Client: The target is an OmpA family protein from Dyadobacter, possibly one domain of it, and the binder is a 68-residue minibinder. How does the starting design sit, and what do the comparisons rest on?
Target sequence: MDKQAQELKQAIPDATVERVGEGINLTFNSGLLFKLNSSELSEGAKTELKKVGGILSKYDDTQILLEGHTDDTGSDDYNMKLSERRAESVSKYLESQNIPSARLRTKWYGESQPKFANDSEVNREKNRRVELAIFANDTMKKDAEKGEIR
Starting binder sequence: DERREEAKRRLLEAFERVYRANKEFMKAFERYYKALGGDDELLDRVEEFMHSEFMEFKRAFFAFYRAI

Predicted structure:
């Protein structure tokens, strides 16, 4: 996991890469991934996710949980749908990069799990994100079955 | 300049009031539309449009705010 985390940091400098327990958490700001107010991946996002896909193929004994999040602009229901579409766009793109669908799970939370209070544009920008949690197959499967990864 | 900084702070606070009002409006709009038995597909498209327009307004405001 440490070598995989280092390769990810080098490949995608614009994303946040963190070791979380025995896993890795990637955080992408949605402004970097998607065209404005969209779930369509930008060309820059595709380039970066292709690099992520290559590393995931190299270190292939892992599960990937994708989590979509928004700020609180607009309605709660709209934001749930937006976060779903965004998480699925990333998942489908990784699948097109030869990551098996059995390795990919998506969840979406709309505005319901902010990292920061939605009280400034700086904080709202940090809340507009997609997170990728990467865990070894046994650890990730067990955690997901317990509901620890939401 | 203290007066300039105060004026900028007041402008930002006014924007944040508009931001919260937009949130409340969109919640009310969605509730009202559903109560009328409106088409869910049309509601989704209208919400997407209005969300997009507010995000454009916000982008324009912060471009201006950074310039002053």
């Amino acid at each position: 996991m440490d070598k995989q985390a280092q390769e990810l940091k080098q490949a995608i400098p614009d994303a946040t890469v963190e070791r979380v327990g025995e896993g890795i958490n990637l955080t992408f700001n949605s402004g970097l991934l998607f065209k404005l107010n969209s779930s369509e991946l930008s060309e820059g996002a595709k380039t970066e996710l292709k690099k992520v896909g290559g590393i995931l193929s190299k270190y292939d004994d892992t599960q990937i949980l994708l989590e979509g999040h928004t700020d609180d602009t607009g309605s709660d229901d709209y934001n749930m749908k937006l976060s779903e579409r965004r998480a699925e766009s990333v998942s489908k793109y990784l699948e097109s990069q030869n990551i098996p669908s059995a390795r990919l799970r998506t969840k979406w939370y709309g505005e319901s799990q902010p990292k920061f209070a939605n009280d400034s544009e700086v904080n709202r920008e940090k809340n507009r994100r997609v997170e990728l949690a990467i865990f070894a197959n046994d650890t990730m499967k067990k955690d997901a079955e317990k509901g620890e990864i939401r | 300049d203290e007066r300039r900084e105060e004026a900028k702070r007041r402008l930002l606070e006014a924007f944040e009031r508009v931001y919260r009002a937009n949130k409340e409006f969109m919640k009310a709009f969605e509730r009202y539309y559903k109560a009328l038995g409106g088409d869910d597909e049309l509601l989704d498209r209208v919400e997407e449009f209005m969300h997009s327009e507010f995000m454009e307004f916000k982008r324009a405001f912060f471009a201006f705010y950074r310039a002053i």

Consultant: The binder lays two helices against the target. On helix 1, Y19 and K23 meet the target's loop around D72, T73 and G74, with K23 also pairing with D76 and E111. E16 pairs with the target's R124, and K34 with its D77. On helix 2, E47, E48 and H51 pack on the target's Y78, while K58 pairs with D71 and E121. Structures and outcomes alike are computed, not measured: each verdict on binding reflects how a structure prediction model rates that variant's interface.

Client: In the first round, how does the Y19H/K23R/H51F variant compare with the starting design in its affinity for the target?

Consultant: It is predicted to outperform it, so all three mutations carry forward into the reference. F51 packs on the target's T73, G74, Y78 and L82, where H51 reached only T73 and Y78. H19 gives up Y19's H-bonds to T73 but keeps one to D72, and R23 still pairs with E111. The broader nonpolar contact at 51 may help, though the round can't separate the three.

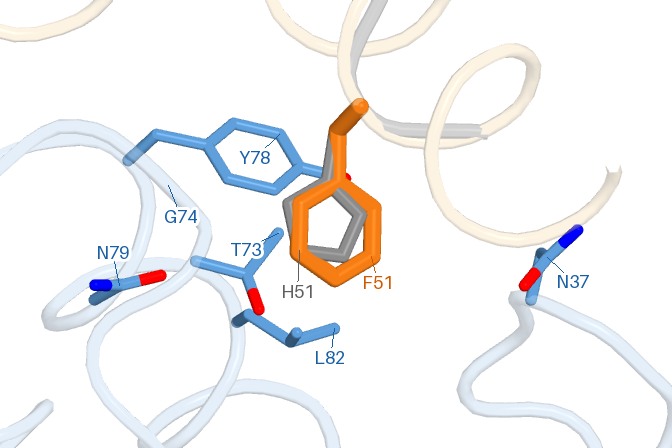
Close-up of H51F with the old side chain in gray, the new one in orange, and target residues including T73, Y78 and L82 in blue. Throughout, dashed lines are the polar contacts of just the one model drawn; some don't hold up in repeat predictions, and the text doesn't count them.

Client: Does F15H/E30M/D44V render the binder less effective at binding the target?

Consultant: Yes, less effective, by the prediction, and the reference stays as it was. E30 had H-bonded to the target's S75 and packed on S75 and D77; M30 hardly meets the target. V44 loses D44's salt bridge with K81, and position 15 had little contact to lose. Trading charged side chains for nonpolar ones at this polar edge probably costs binding.

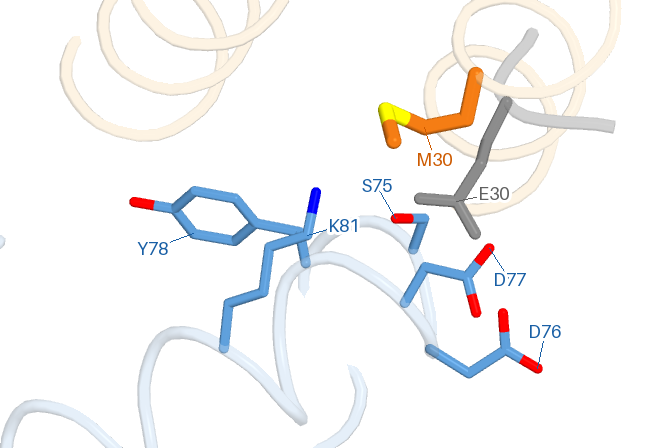
Close-up of E30M beside the target's S75, D77 and K81.

Client: Suppose R23N/K27H/K34D/K58L were present. Would this become a poorer binder?

Consultant: Yes, a much poorer one, the model predicts, so the reference is unchanged. The variant has no reliable predicted placement, so its new contacts can't be read. In the reference, R23, K27, K34 and K58 all form salt bridges with acidic target residues. Removing that much positive charge together, and placing D34 where K34 had faced D77, is a likely reason.

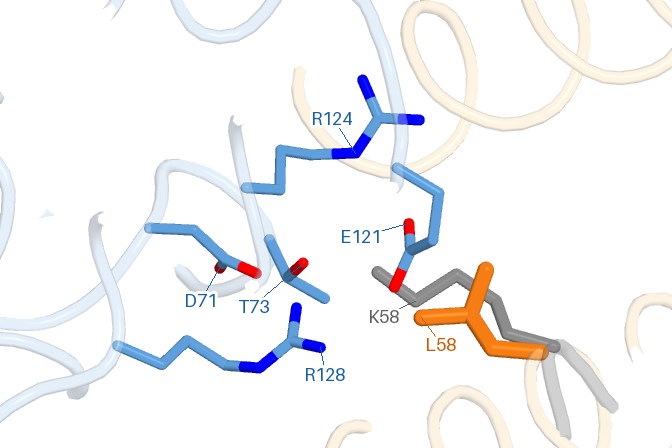
Close-up of K58L, laid onto the earlier design's pose, near the target's D71, T73 and E121.

Client: Next is R23K/K34R/S52G/R59V. How does its affinity compare with the reference's?

Consultant: It is predicted to match the reference closely, and the reference is kept. K23 pairs with the target's D76 and E111 and H-bonds to the backbone of D72 and G74, while K27 loses its salt bridges. R34 still pairs with D77, G52 makes a backbone H-bond to N37, and V59 still packs on L36. Preserving the positive charge at 23 and 34 may explain the tolerance.

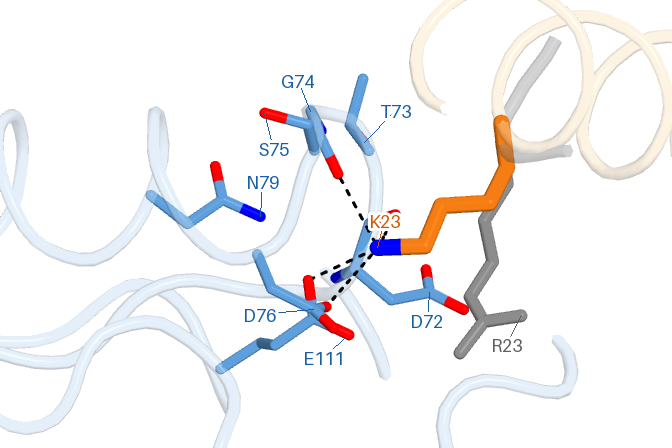
Close-up of R23K near the target's D72, G74, D76 and E111.

Client: Does R23Q/M26I/E48F/K58E make the binder less effective?

Consultant: Yes, far less effective in the model's estimate, and the reference stands. Again no placement is dependable enough to read. What is at stake is clear from the reference: R23 pairs with the target's D72 and E111, and K58 with D71 and E121. E58 would put negative charge near those acids, a plausible cause, but M26I and E48F changed too.

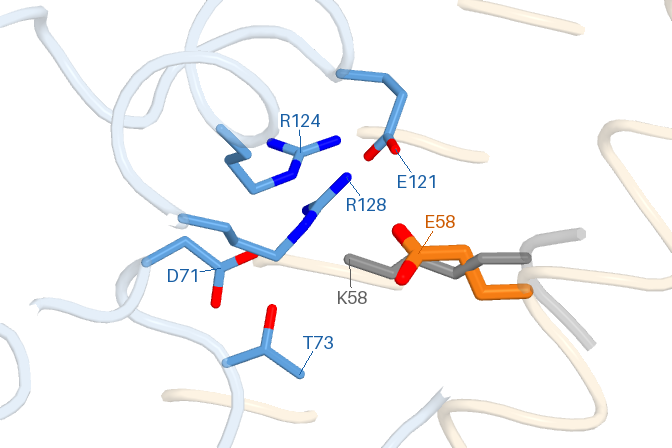
Close-up of K58E near the target's D71, E121, R124 and R128.

Client: Suppose the binder carried E16N/R23K/E47R. Would it bind more poorly?

Consultant: Yes, it is expected to be a poorer binder, so none of these is kept. N16 replaces E16's salt bridge with H-bonds to the target's R124 and the backbone of D119. K23 keeps its pairing with E111, and R47 gains a salt bridge with D77 while retaining its H-bond to S75. M26, though unmutated, loses its packing on G74 and S75. Losing the charge at 16 may contribute, but the contacts don't settle it.

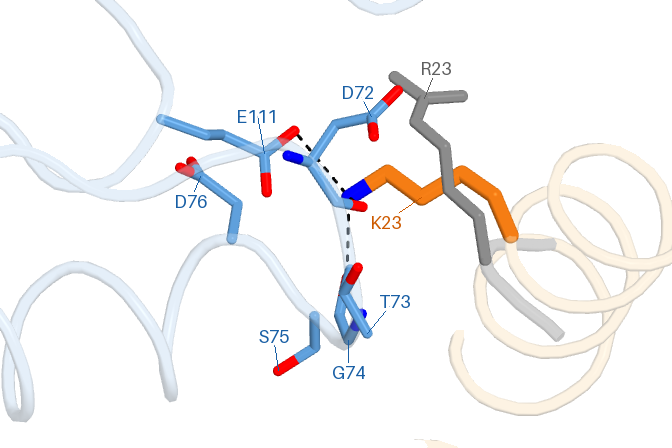
Close-up of R23K near the target's D72, G74 and E111.

Client: How does E30D/E47S/E48I compare with the reference in affinity?

Consultant: It falls short of the reference in the prediction, and the reference remains. D30 keeps the H-bond to the target's S75 but loses the packing on S75 and D77. S47 loses its own H-bond to S75, though it still packs on Y78, as does I48. The shorter side chains at 30 and 47 probably reach less of the target.

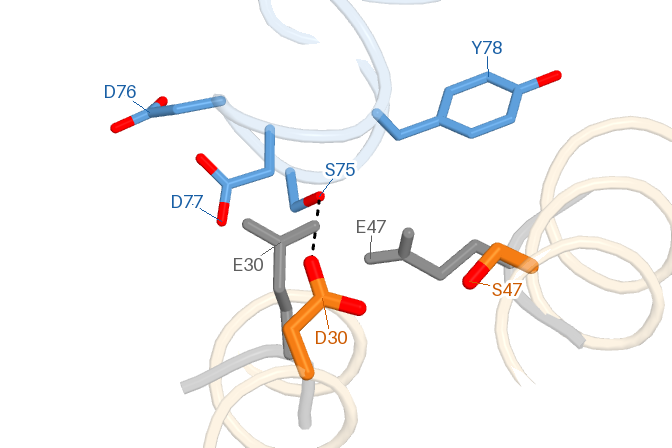
Close-up of E30D and E47S near the target's S75, D77 and Y78.

Client: Does R23W/F51M/F54L render the binder less effective?

Consultant: Yes, much less effective by prediction, and the reference holds. The model gives no trustworthy placement for this variant. In the reference, R23 pairs with the target's D72 and E111, F51 packs broadly around Y78, and F54 packs on T73. W23 has no charge to offer those acids, which may matter, but the three mutations can't be told apart.

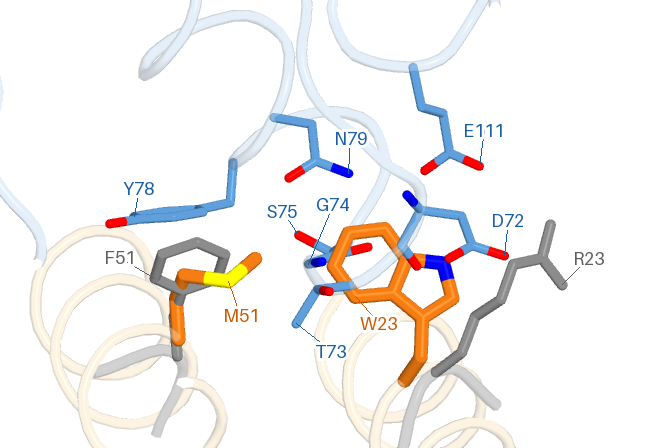
Close-up of R23W and F51M, laid onto the earlier design's pose, near the target's D72, Y78 and E111.

Client: Suppose R23F/D44Q/R59F were present. Would the result be a poorer binder?

Consultant: Yes, a poorer one is predicted, and the mutations are dropped. F23 still packs on the target's D72 but loses the salt bridges with D72 and E111. Q44 loses the one with K81. F59 packs on L36 just as R59 did. The missing charge pairs at 23 and 44 are the likeliest explanation.

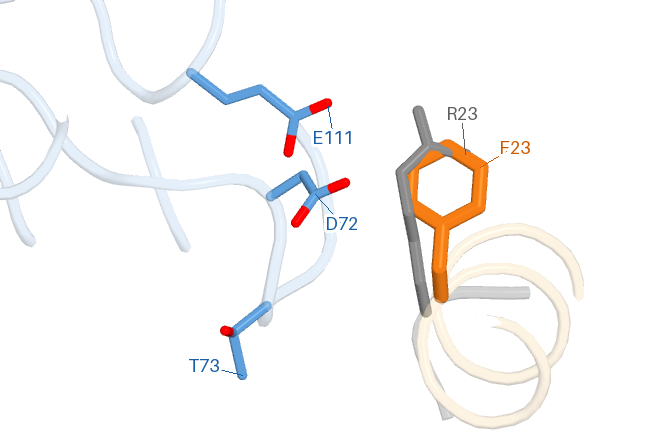
Close-up of R23F near the target's D72, T73 and E111.

Client: How does E30N/E48M/F51S/S52T fare against the reference in affinity?

Consultant: It is predicted to fall far short, leaving the reference as it was. S51 keeps contact with the target's Y78 but loses T73, G74 and L82. N30 loses its H-bonds to S75 and D77, while M48 still packs on Y78 and T52 adds little. K27 and K34 also lose their salt bridges. Replacing a large aromatic with a small polar side chain at 51 probably hurts.

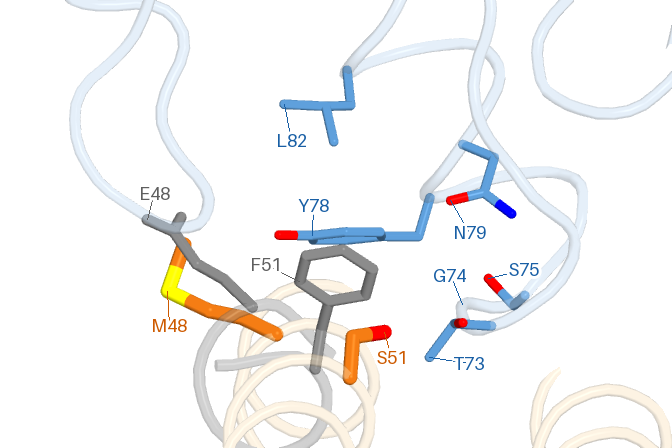
Close-up of F51S and E48M near the target's T73, G74, Y78 and L82.

Client: Does E47L/F51M/M55E/F62L make for less effective binding?

Consultant: Yes, the prediction is less effective, and the reference stays. M51 packs on the target's T73 and Y78 but no longer on G74 or L82. L47 loses the H-bond to S75, E55 shifts from T73 and R128 to N37, and L62 still packs on E121. The reduced contact at 51 may contribute; no single mutation can be blamed.

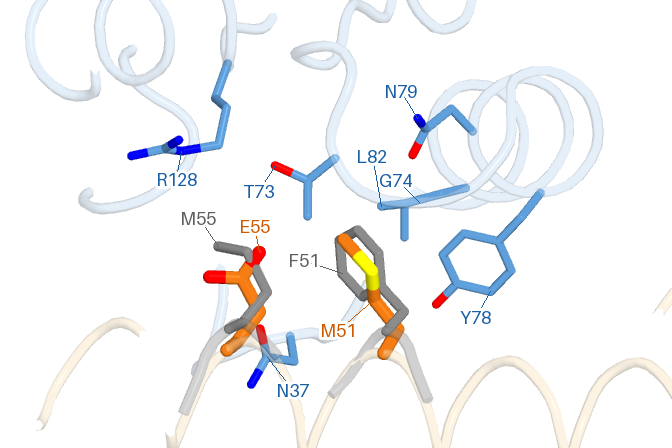
Close-up of F51M and M55E near the target's N37, T73, Y78 and R128.

Client: Suppose K27A/E30R/M55Y were introduced. Would the binder be a poorer one?

Consultant: Yes, it is modelled as poorer, so the reference is retained. A27 loses the salt bridges with the target's D76 and E111. R30 gains one with D77, but sits near the like-charged K81, and K34 loses its own pairing with D77. Y55 packs on L36 and N37. The lost charge at 27 is a reasonable suspect.

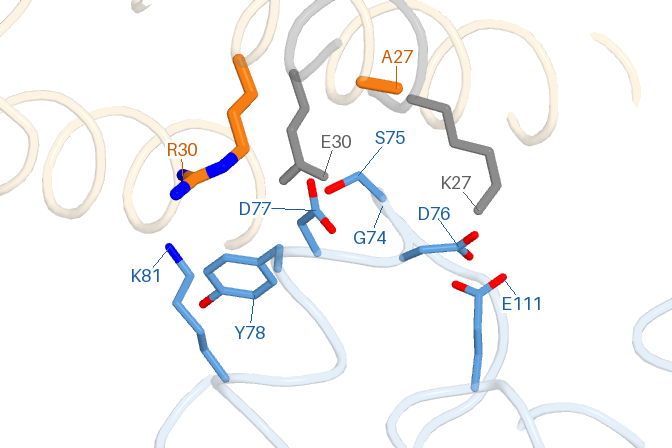
Close-up of E30R and K27A near the target's S75, D76, D77 and E111.

Client: How does H19Y/F51H/S52D/F62L compare with the reference?

Consultant: Its predicted affinity falls short, and the reference is unchanged. Y19 regains H-bonds to the target's T73 while keeping the one to D72, yet the variant is still weaker. H51 loses F51's packing on G74 and L82, which may outweigh that gain. D52 packs on N37, and L62 keeps its contact with E121.

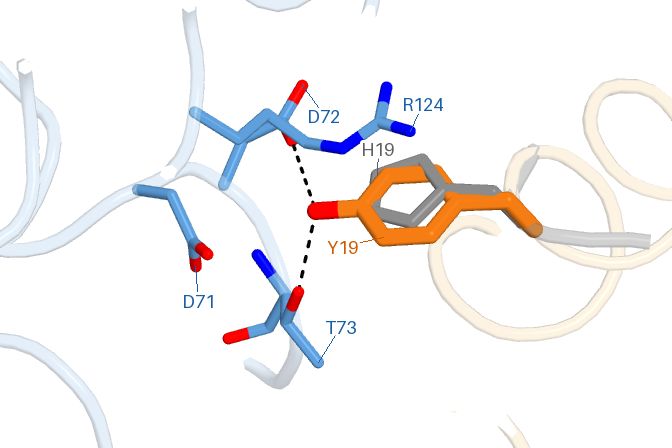
Close-up of H19Y near the target's D72, T73 and R124.

Client: Does E30R/E48D/E56R/F62L render the binder less effective?

Consultant: No; about equally effective, as predicted, so the reference is kept. R30 exchanges E30's H-bonds for a salt bridge with the target's D77. D48 H-bonds to Y78 and pairs with R85, where E48 only packed on Y78. R56 and L62 behave much like their predecessors. Meanwhile R23 loses its salt bridge with D72, so gains and losses may offset each other.

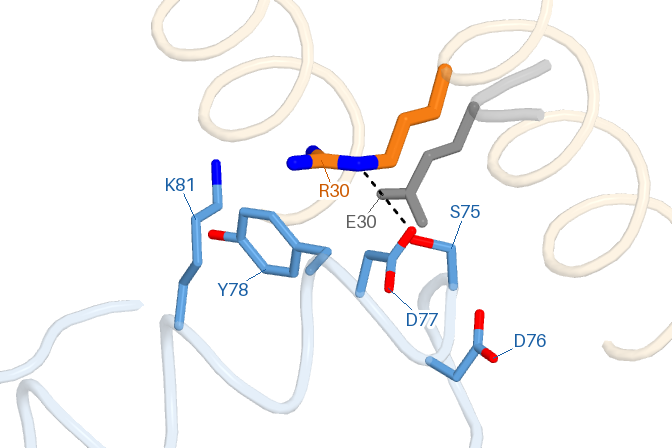
Close-up of E30R near the target's S75, D77 and K81.

Client: Suppose F15M/E16I/M26A/E47A were present. Would this be a poorer binder?

Consultant: Yes, a far poorer one in the prediction, and the reference stands. I16 loses the salt bridge with the target's R124, and A47 loses the H-bond to S75 and most contact with Y78. A26 still packs on G74 and S75, but with a smaller side chain. Losing charge at 16 and bulk at 26 and 47 probably adds up.

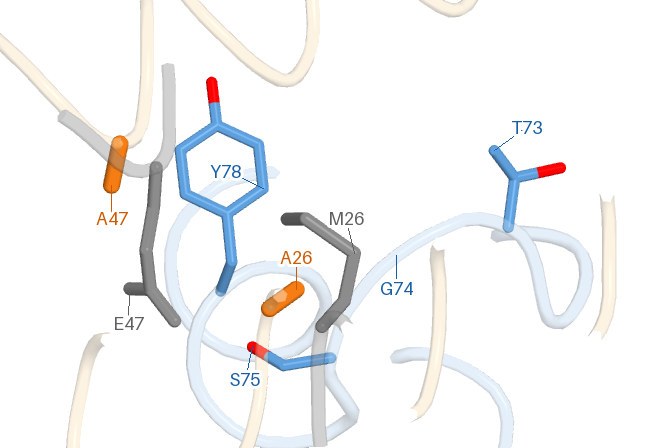
Close-up of M26A and E47A near the target's G74, S75 and Y78.

Client: How does M26F/E47R/E48D/K58R compare with the running best in affinity?

Consultant: It is predicted to outperform the reference, so all four mutations join it. F26 packs on the target's G74 and S75, as M26 did, and adds Y78. R47 pairs with D77, and D48 H-bonds to Y78 and pairs with R85. R58 keeps K58's salt bridges with D71 and E121. Added aromatic contact and well-matched charges may both help, but their shares are unknown.

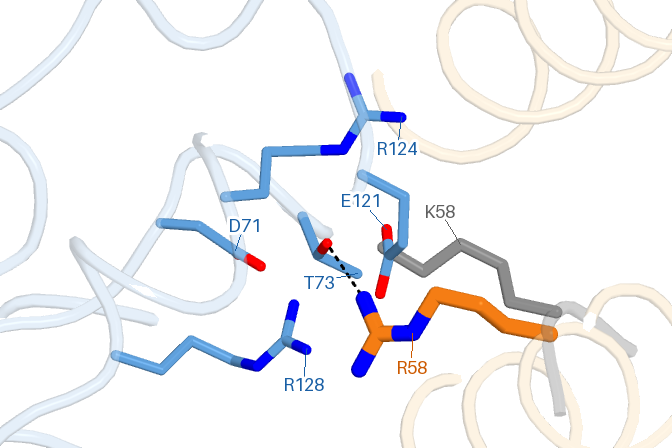
Close-up of K58R near the target's D71, T73, E121 and R128.

Client: Does R23Y/E30D/E56Y make the binder less effective?

Consultant: Yes, far less effective, the model predicts, and the reference remains. No placement is firm enough to read. In the reference, R23 H-bonds to the backbone of the target's D72 and G74 and pairs with E111, E30 H-bonds to S75, and E56 packs on L36. Y23 can't supply the positive charge, a likely part of the loss.

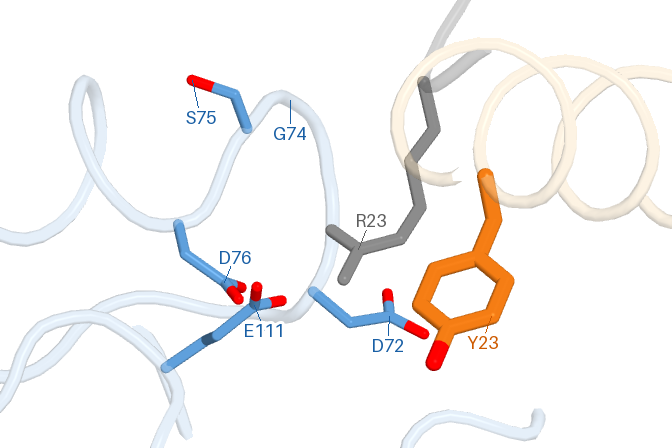
Close-up of R23Y near the target's D72, G74, D76 and E111.

Client: Suppose N22F/M55E/F61Y were present. Would this binder be a poorer one?

Consultant: No, a better one by prediction, and all three mutations enter the reference. F22 packs on the target's T73, which N22 scarcely met. E55 gives up M55's packing on L36 and N37, and position 61 makes no steady contact before or after. R23 also pairs with D76, and K34 with D77. The added aromatic contact at 22 may help, but the round doesn't isolate it.

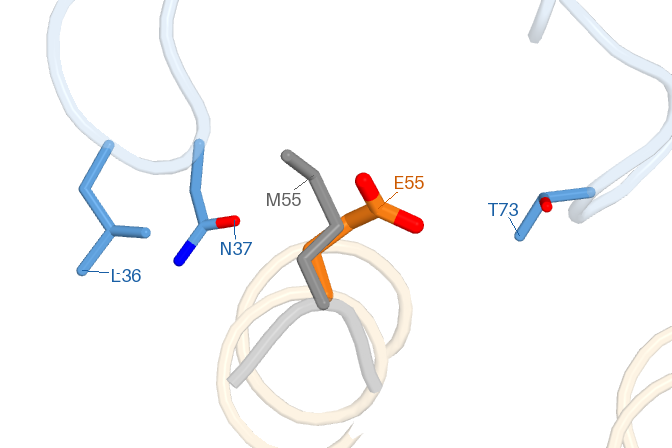
Close-up of M55E near the target's L36, N37 and T73.

Client: Which design is the overall best, and what does this target want from a binder?

Consultant: The last reference is the overall best, predicted to bind far better than the starting design.
Final binder sequence: DERREEAKRRLLEAFERVHRAFREFFKAFERYYKALGGDDELLDRVRDFMFSEFEEFRRAYFAFYRAI

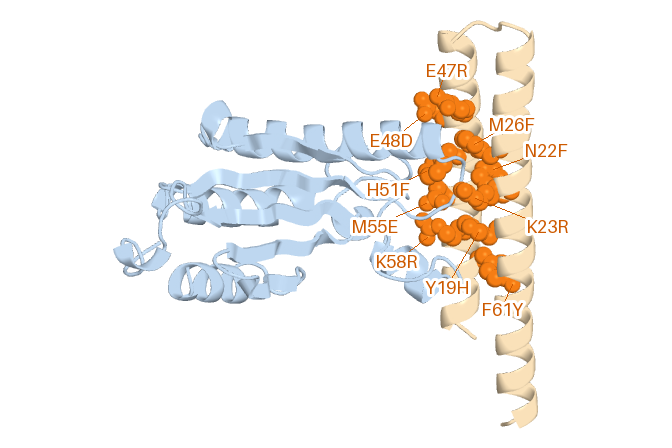
The whole final complex, with the target in pale blue, the binder in pale orange, and side chains that differ from the start as orange spheres.

Consultant: The predictions favor positive charge facing the target's acidic patch. At 23, K or R holds up, while every neutral replacement came in a weaker variant. K or R also suits 34, facing D77, and 58, facing E121; K27 is best left alone. Negative charge suits 16, facing R124, and 44, facing K81. At 48, D appears in both a matching and an improved variant, whereas nonpolar replacements came only in weaker ones.

Around T73, G74 and Y78, the predictions favor aromatic side chains: F51 above all, since M, S and H there all came in weaker variants, with F26 and probably F22 in support. Small side chains at 26 or 47 are best avoided.

Some positions stay uncertain. R47 and E55 each appear in both a weaker and a better variant, so their effect seems to depend on their companions. No change at E30 came with an improvement, though R was tolerated once. Because every round combined mutations, these are leanings to test rather than settled rules.